# Reading a two-helix binder against bacterial methylmalonyl-CoA mutase, edit by edit

The target is methylmalonyl-CoA mutase from Bacteria; the sequence shown may be just one domain of it.

Target sequence: MPKRQQRIIMAKMGLDSHDNGLRIVSKWLADSGYEVIYAGVYNSAERILQMTIEEGADAIGLSFLGGEHLHYTGKLLEMLRTHDLGHVKFFAGGIIPPADVVALKDMGVDAVFTPGAQRREILSVIGKCLGVSEDSVHEK

Starting binder, 91 residues: SLREIESEFLEKQSKFSEELSEIYREVKKERYERLAELYGKGLSPEELEKRRREIDKEAAEIFDEKFEEFAEELDEIHREYFRERREARRQ

Nothing here has been measured in a lab: the structures are computed, and each edit is called better or worse by a structure prediction model's own score for the interface.

## The Asp100 side, the Tyr38 edge and the Leu15 loop

Trial 1 makes three edits on the binder's second helix: arginine 52 to phenylalanine, arginine 53 to isoleucine, and aspartate 75 to lysine. The variant ranks far worse than the starting design, which stays the working design. Before the edits, Arg52 rests against the target's Pro97 and Arg53 against its Leu70, and both form salt bridges with the target's Asp100. Arg53 also hydrogen-bonds to the backbone of Ala99. Asp75 has only slight contact with the target's Arg47. The model can't place the variant reliably, so its new contacts can't be read. Removing two positive charges facing Asp100 is a likely part of the problem.

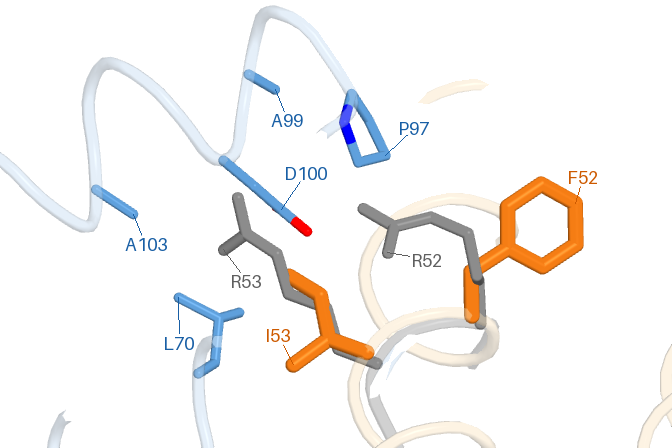
Arginine 52 to phenylalanine and arginine 53 to isoleucine, with the old side chains in gray, the new ones in orange and target residues including Leu70, Pro97 and Asp100 in blue; the variant is laid onto the earlier design's pose. In every panel, a dashed line is a polar contact in that particular model; the discussion ignores those that don't recur across predictions.

Trial 2 changes glutamate 6 to valine, phenylalanine 9 to methionine and histidine 78 to aspartate. It ranks worse, and the working design is unchanged. On helix 1, Glu6 and Phe9 lose their contacts with the target's Tyr38 and Ala39. On helix 2, Asp78 gains a salt bridge with the target's Arg47 but gives up the histidine's hydrogen bonds to Asn43 and the Ala39 backbone. Binder residues Leu10, Gln13 and Tyr81 also lose contacts along this edge. The new charge pair apparently doesn't make up for that wider loosening.

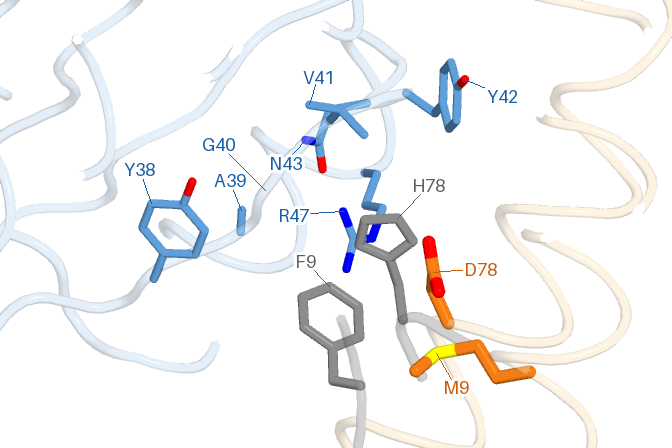
Phenylalanine 9 to methionine and histidine 78 to aspartate, drawn with target residues from Tyr38 to Asn43 and Arg47.

In trial 3, tyrosine 24 becomes arginine and alanine 60 becomes histidine. The result ranks far worse and is dropped. Tyr24, on helix 1, lies against the target's Leu15, Asp16 and His18; Arg24 keeps only Leu15 and adds a hydrogen bond to Tyr42. On helix 2, the small Ala60 touches the target's His71, while His60 shifts to Tyr72. Nearby, binder Asp64 loses its hydrogen bond to His71. The extra bulk at 60 may be pushing neighbors out of place, though the trial can't separate the two edits.

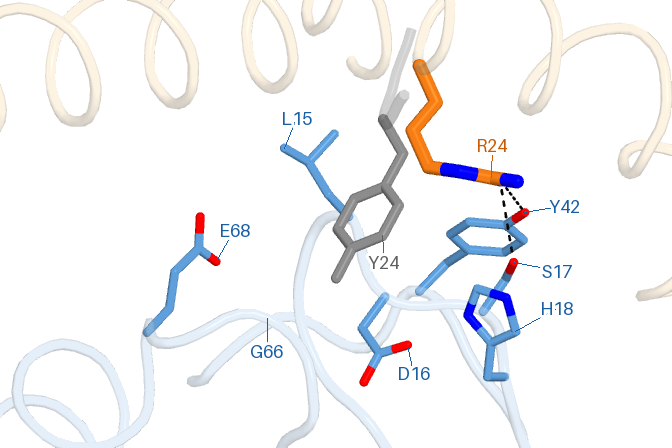
Tyrosine 24 to arginine, with target residues including Leu15, Asp16, His18 and Tyr42.

## The Gly14 to Ser44 groove and the Gly66 loop

Trial 4 pairs leucine 10 to isoleucine with phenylalanine 67 to tyrosine. This one ranks better and becomes the working design. Ile10 keeps the leucine's contact with the target's Tyr38. Tyr67, on helix 2, keeps Phe67's contacts with Leu15, Tyr42, Asn43 and Ser44, reaches Gly14 as well, and hydrogen-bonds to the backbone of Tyr42 and Ser44. The tyrosine's hydroxyl, which phenylalanine lacks, is the plausible source of the gain, but the edits were not tested apart.

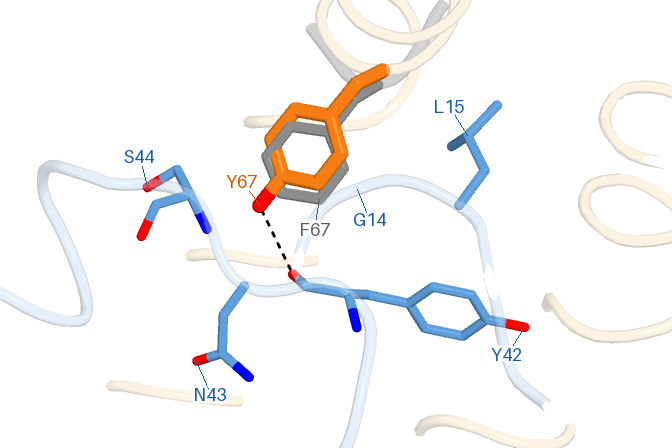
Phenylalanine 67 to tyrosine, among the target's Gly14, Leu15, Tyr42, Asn43 and Ser44.

With trial 5 come lysine 28 to glutamine, on helix 1, and alanine 71 to lysine, on helix 2. The pair ranks better again, so both are carried forward. Lys28 had only a light touch on the target's Leu65; Gln28 lies against Gly66 and hydrogen-bonds to its backbone. Ala71 had no steady partner, and Lys71 forms a salt bridge with the target's Glu46. Each edit turns a nearly idle position into a polar contact, which may explain the result, in shares that remain unknown.

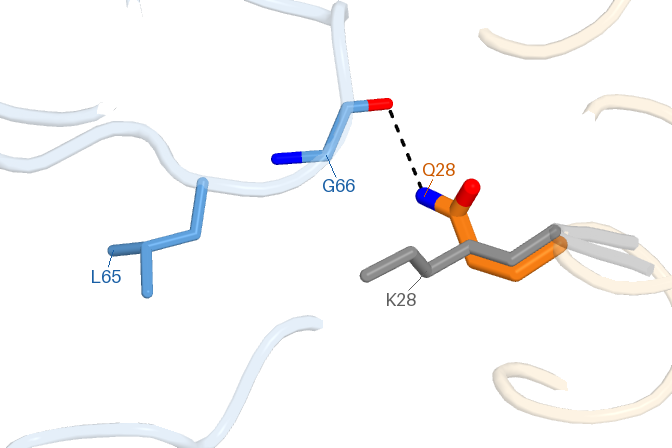
Lysine 28 to glutamine, beside the target's Leu65 and Gly66.

Trial 6 puts charge at three helix 2 positions: aspartate 56 to arginine, tyrosine 67 to arginine, and leucine 74 to glutamate. It ranks far worse, and the working design stands. Tyr67 fills the groove described above, Leu74 rests on the target's Tyr42, and Asp56 sits against Gly67 with the like-charged Asp100 nearby. No reliable placement comes back for the variant. Charged groups are probably a poor replacement for the tyrosine and leucine where they meet Leu15 and Tyr42.

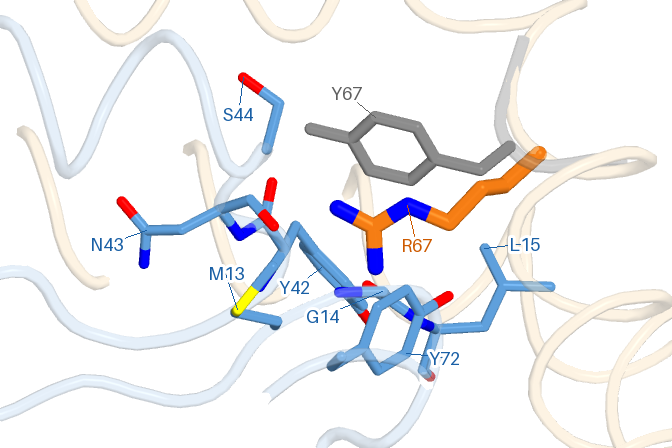
Tyrosine 67 to arginine, laid onto the earlier design's pose, with target residues including Leu15, Tyr42 and Ser44.

## Around Arg47 and Met51

Trial 7 tries glutamate 6 to glutamine and arginine 79 to glutamate. It ranks level with the working design, which is kept. Gln6 picks up contact with the target's Tyr38. Arg79 sits near the target's Arg47, positive beside positive; Glu79 removes that clash of charge but makes only slight contact with Arg47. With no firm salt bridge formed, a flat result is unsurprising.

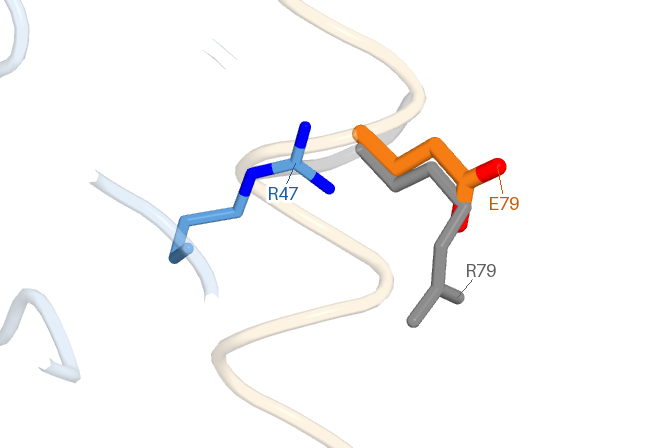
Arginine 79 to glutamate, next to the target's Arg47.

Trial 8 swaps isoleucine 23 for leucine and histidine 78 for phenylalanine. Again there is no real change in rank, and the edits are not kept. Leu23 loses the isoleucine's contact with the target's Leu15. Phe78 gives up hydrogen bonds to Asn43 and the Val41 backbone, yet stays against Asn43 and Arg47. Small gains by binder residues Ile10, Gln13 and Leu20 may offset the losses.

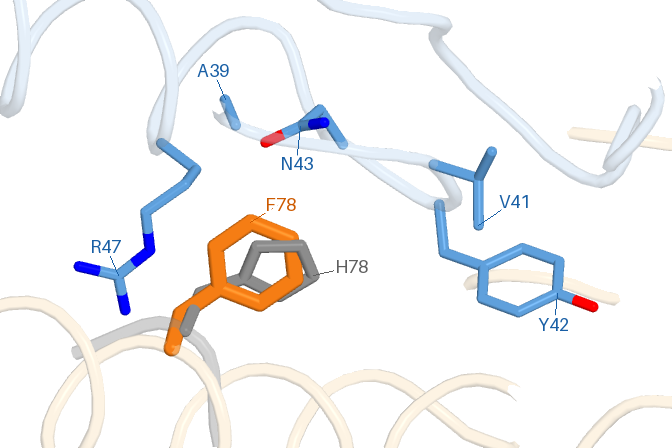
Histidine 78 to phenylalanine, with target residues including Val41, Asn43 and Arg47.

Trial 9 combines tyrosine 24 to isoleucine, arginine 52 to tryptophan and phenylalanine 82 to leucine. The variant ranks far worse and is set aside. Ile24 leaves Leu15 and Asp16 for the target's Tyr42. Trp52 finds no steady partner, so the contact with Pro97 and the salt bridge with Asp100 both vanish. Leu82 loses Ile37 and Ala39, keeps Met51 and adds Glu55. Losing the positive charge opposite Asp100 is a reasonable suspect, as in trial 1, but neither trial isolates position 52.

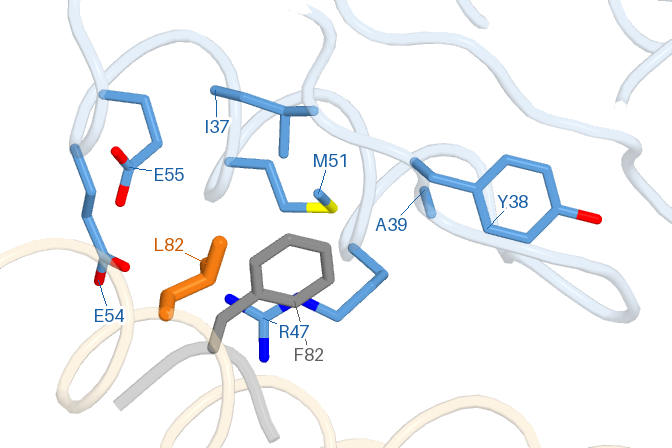
Phenylalanine 82 to leucine, with target residues including Ile37, Ala39, Met51 and Glu55.

## Leu70 to Asp100, and back to the groove

Trial 10 changes arginine 31 to lysine and arginine 53 to glutamate. It ranks worse; the working design doesn't move. Lys31 keeps the hydrogen bond to the target's Gly66 backbone, although neighboring Gln28 loses its own contacts there. Glu53 loses Leu70, the Ala99 backbone and the salt bridge, and now places a negative charge near Asp100. Repulsion between the two acids is the simplest explanation.

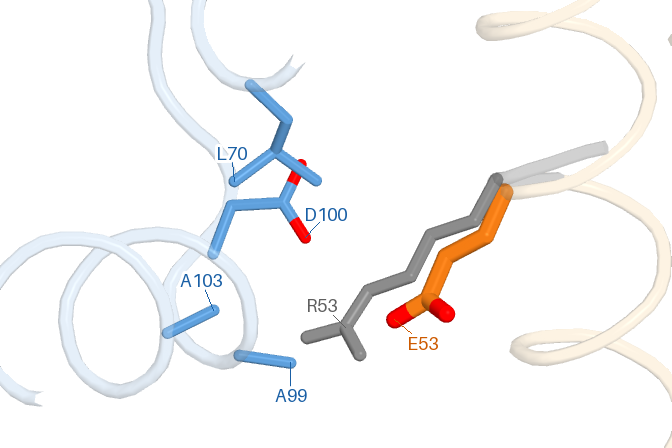
Arginine 53 to glutamate, near the target's Leu70, Ala99 and Asp100.

Trial 11 carries arginine 53 to phenylalanine, alanine 60 to arginine, and tyrosine 67 to phenylalanine. It ranks far worse and goes no further. Phe53 keeps Leu70 but loses its polar links to Ala99 and Asp100. Arg60 stays on His71 and loses Glu68. Phe67 still touches Leu15, Tyr42 and Ser44, without the two backbone hydrogen bonds. Losing the hydroxyl at 67 fits the drop and agrees with trial 4, though three edits share the blame.

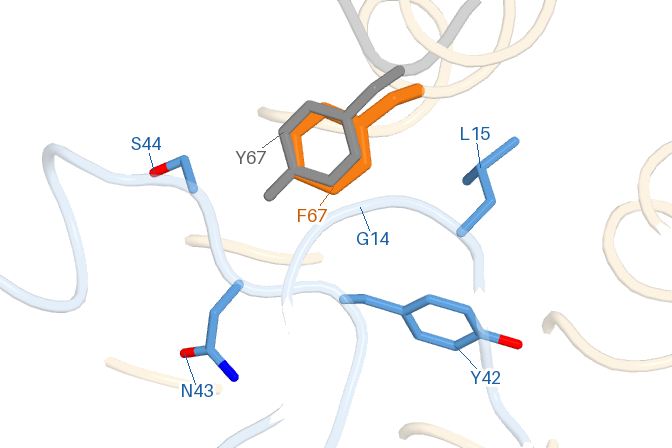
Tyrosine 67 to phenylalanine, among the target's Gly14, Leu15, Tyr42, Asn43 and Ser44.

Trial 12 brings together glutamate 65 to lysine, arginine 79 to glutamate and phenylalanine 82 to methionine. It ranks better and becomes the new working design. Lys65, like the glutamate before it, has no steady target contact. Met82 keeps Met51 while releasing Ile37 and Ala39. Glu79 now forms a salt bridge with the target's Arg47, replacing like charges with opposite ones. That may be what helps, but the same edit ranks level in trial 7, where no such bridge forms, so its share is uncertain.

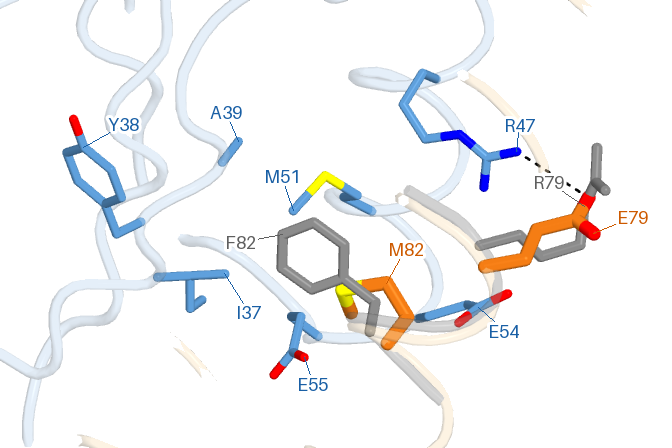
Arginine 79 to glutamate and phenylalanine 82 to methionine, with target residues including Ile37, Arg47 and Met51.

## Helix 1 surface, Leu70 and the Leu15 to Glu68 span

In trial 13, isoleucine 5 becomes alanine, serine 17 becomes aspartate and arginine 90 becomes alanine. The rank is essentially unchanged, and the working design is kept. Positions 5 and 90 have no steady target contact before or after. The binder's Asp17 gains a hydrogen bond to the target's Tyr42, while Phe63 loses Glu68. Edits this far from the main contacts would be expected to matter little.

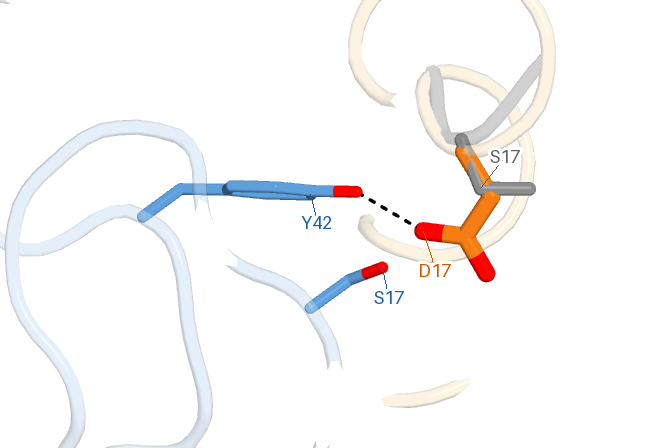
Binder serine 17 to aspartate, with the target's Ser17 and Tyr42.

Trial 14 tests arginine 53 to leucine with phenylalanine 63 to tyrosine. They rank about even with the working design and are not adopted. Leu53 retains just a faint touch on Leu70 and Asp100, and Tyr63 keeps Leu15 but loses Glu68. The flat result is surprising given how many contacts Arg53 makes. Leucine is at least neutral, so it avoids the acid-to-acid repulsion of trial 10.

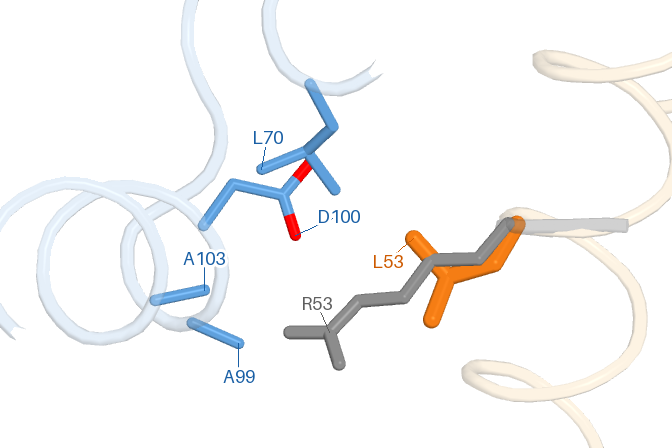
Arginine 53 to leucine, near the target's Leu70, Ala99 and Asp100.

Trial 15 sets glutamate 6 to serine beside the same phenylalanine 63 to tyrosine. Once more the rank holds steady, and nothing is carried forward. Ser6 loses the target's Tyr38, and Tyr63 again keeps only Leu15. Tyrosine is still aromatic, which may be why position 63 accepts it in two different settings.

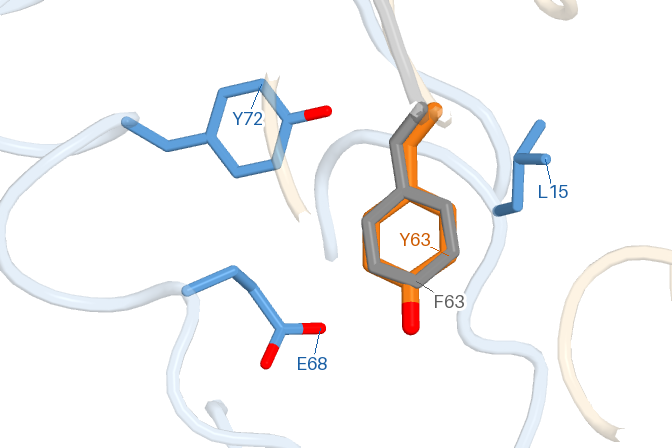
Phenylalanine 63 to tyrosine, with the target's Leu15, Glu68 and Tyr72.

Trial 16 turns phenylalanine 63 into tryptophan, lysine 66 into leucine and arginine 86 into serine. It ranks worse, leaving the working design in place. Trp63 keeps Leu15 and loses Glu68, just as tyrosine does, and position 66 has only slight contact with Leu15 either way. Ser86 loses the salt bridge with the target's Glu54. That lost charge pair is the clearest change, so it is the likelier cause.

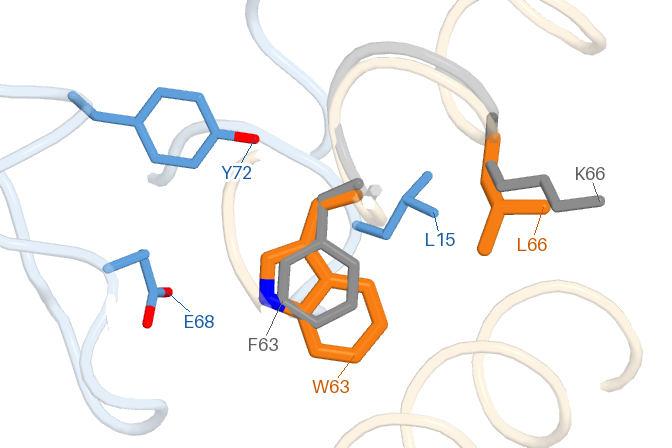
Phenylalanine 63 to tryptophan and lysine 66 to leucine, with the target's Leu15, Glu68 and Tyr72.

Trial 17 joins glutamate 6 to asparagine, phenylalanine 9 to tyrosine and arginine 53 to lysine. This ranks worse and is dropped. Asn6 loses Tyr38; Tyr9 keeps Ala39 and adds a hydrogen bond to its backbone; Lys53 keeps Leu70 but loses Ala99 and Asp100. Similar losses at 6 and 53 cost nothing in trials 14 and 15, so the contacts don't really explain this drop.

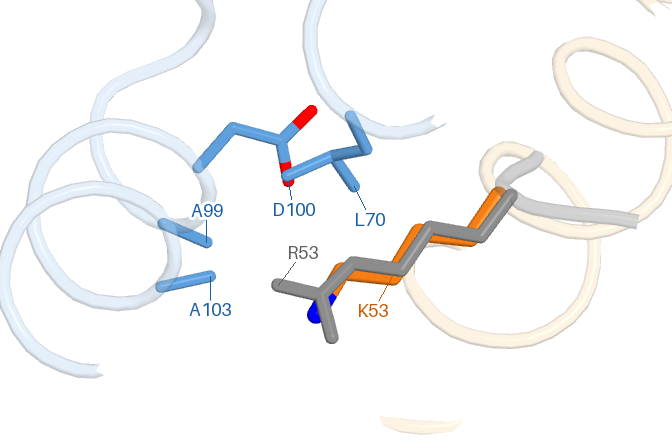
Arginine 53 to lysine, near the target's Leu70, Ala99 and Asp100.

## Asp64 facing His71, Tyr72 and Lys75

Trial 18 edits leucine 20 to methionine and aspartate 64 to tyrosine. It ranks worse, and the working design remains. Met20 keeps both of the leucine's contacts, Leu15 and Tyr42. Asp64 hydrogen-bonds to the target's His71 and Tyr72 and forms a salt bridge with Lys75; Tyr64 rests on Lys75 and hydrogen-bonds to Glu46 instead. Losing the negative charge opposite Lys75 probably hurts.

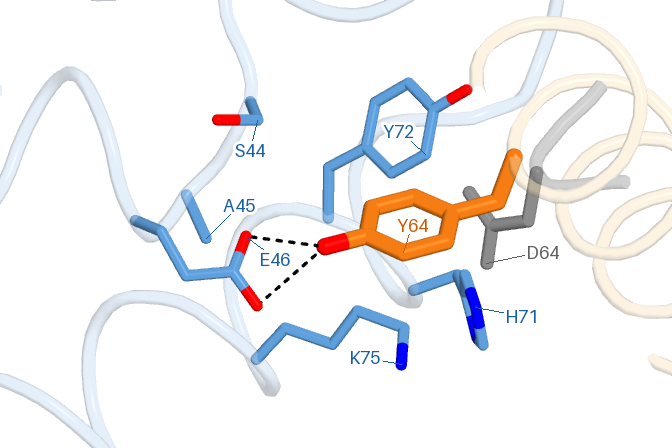
Aspartate 64 to tyrosine, with target residues including Glu46, His71, Tyr72 and Lys75.

Trial 19 applies arginine 31 to serine and aspartate 64 to proline. It ranks far worse and is not kept. Ser31 loses the hydrogen bond to the Gly66 backbone, and Gln28 loses its contacts there too. Pro64 touches His71 and Tyr72 but has no charge for Lys75. Proline also tends to disrupt a helix from within, a likely reason for so large a drop.

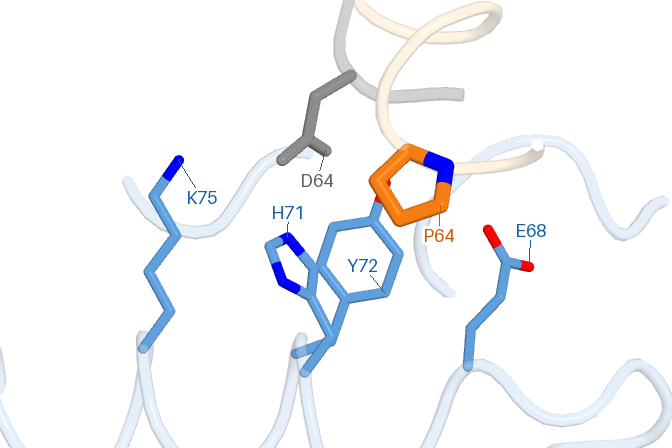
Aspartate 64 to proline, with the target's Glu68, His71, Tyr72 and Lys75.

## What this target wants from a binder

The best design overall is the one set in trial 12, which ranks far better than the start.

Final design: SLREIESEFIEKQSKFSEELSEIYREVQKERYERLAELYGKGLSPEELEKRRREIDKEAAEIFDKKYEEFKEELDEIHEEYMRERREARRQ

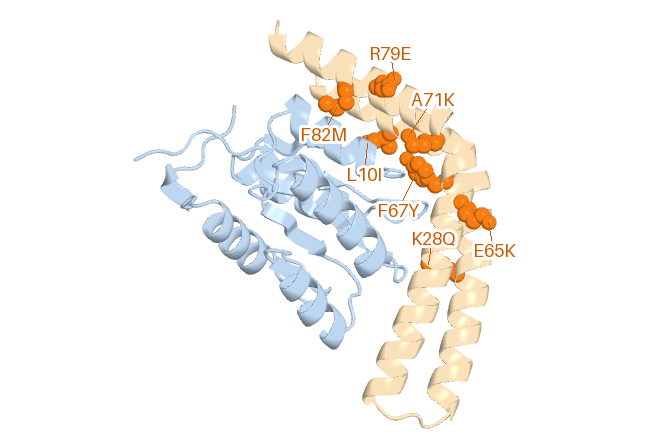
The whole final complex, with the target in pale blue, the binder in pale orange and the side chains that differ from the start as orange spheres.

The predictions favor a tyrosine at 67, aromatic enough for the groove around Leu15 and Tyr42 and able to hydrogen-bond to its backbone. They also favor an acid at 64 facing Lys75, and arginine at 52 facing Asp100. Glutamine 28 and arginine 31 suit the Gly66 backbone, while lysine 71 and glutamate 79 offer charges opposite to Glu46 and Arg47. Most of these edits were tested in company, so each one's share is uncertain.

Some positions look forgiving. Position 63 accepts tyrosine, position 78 accepts phenylalanine, and leucine at 53 costs nothing visible, despite arginine's many contacts. Methionine at 82 sits in a better-ranked design.

The predictions advise against an acid at 53 near Asp100, charge at 67 or 74, large side chains at 60, replacing tyrosine 24, and proline inside helix 2. These warnings also come from combined edits, so they are best treated as leads to test one at a time.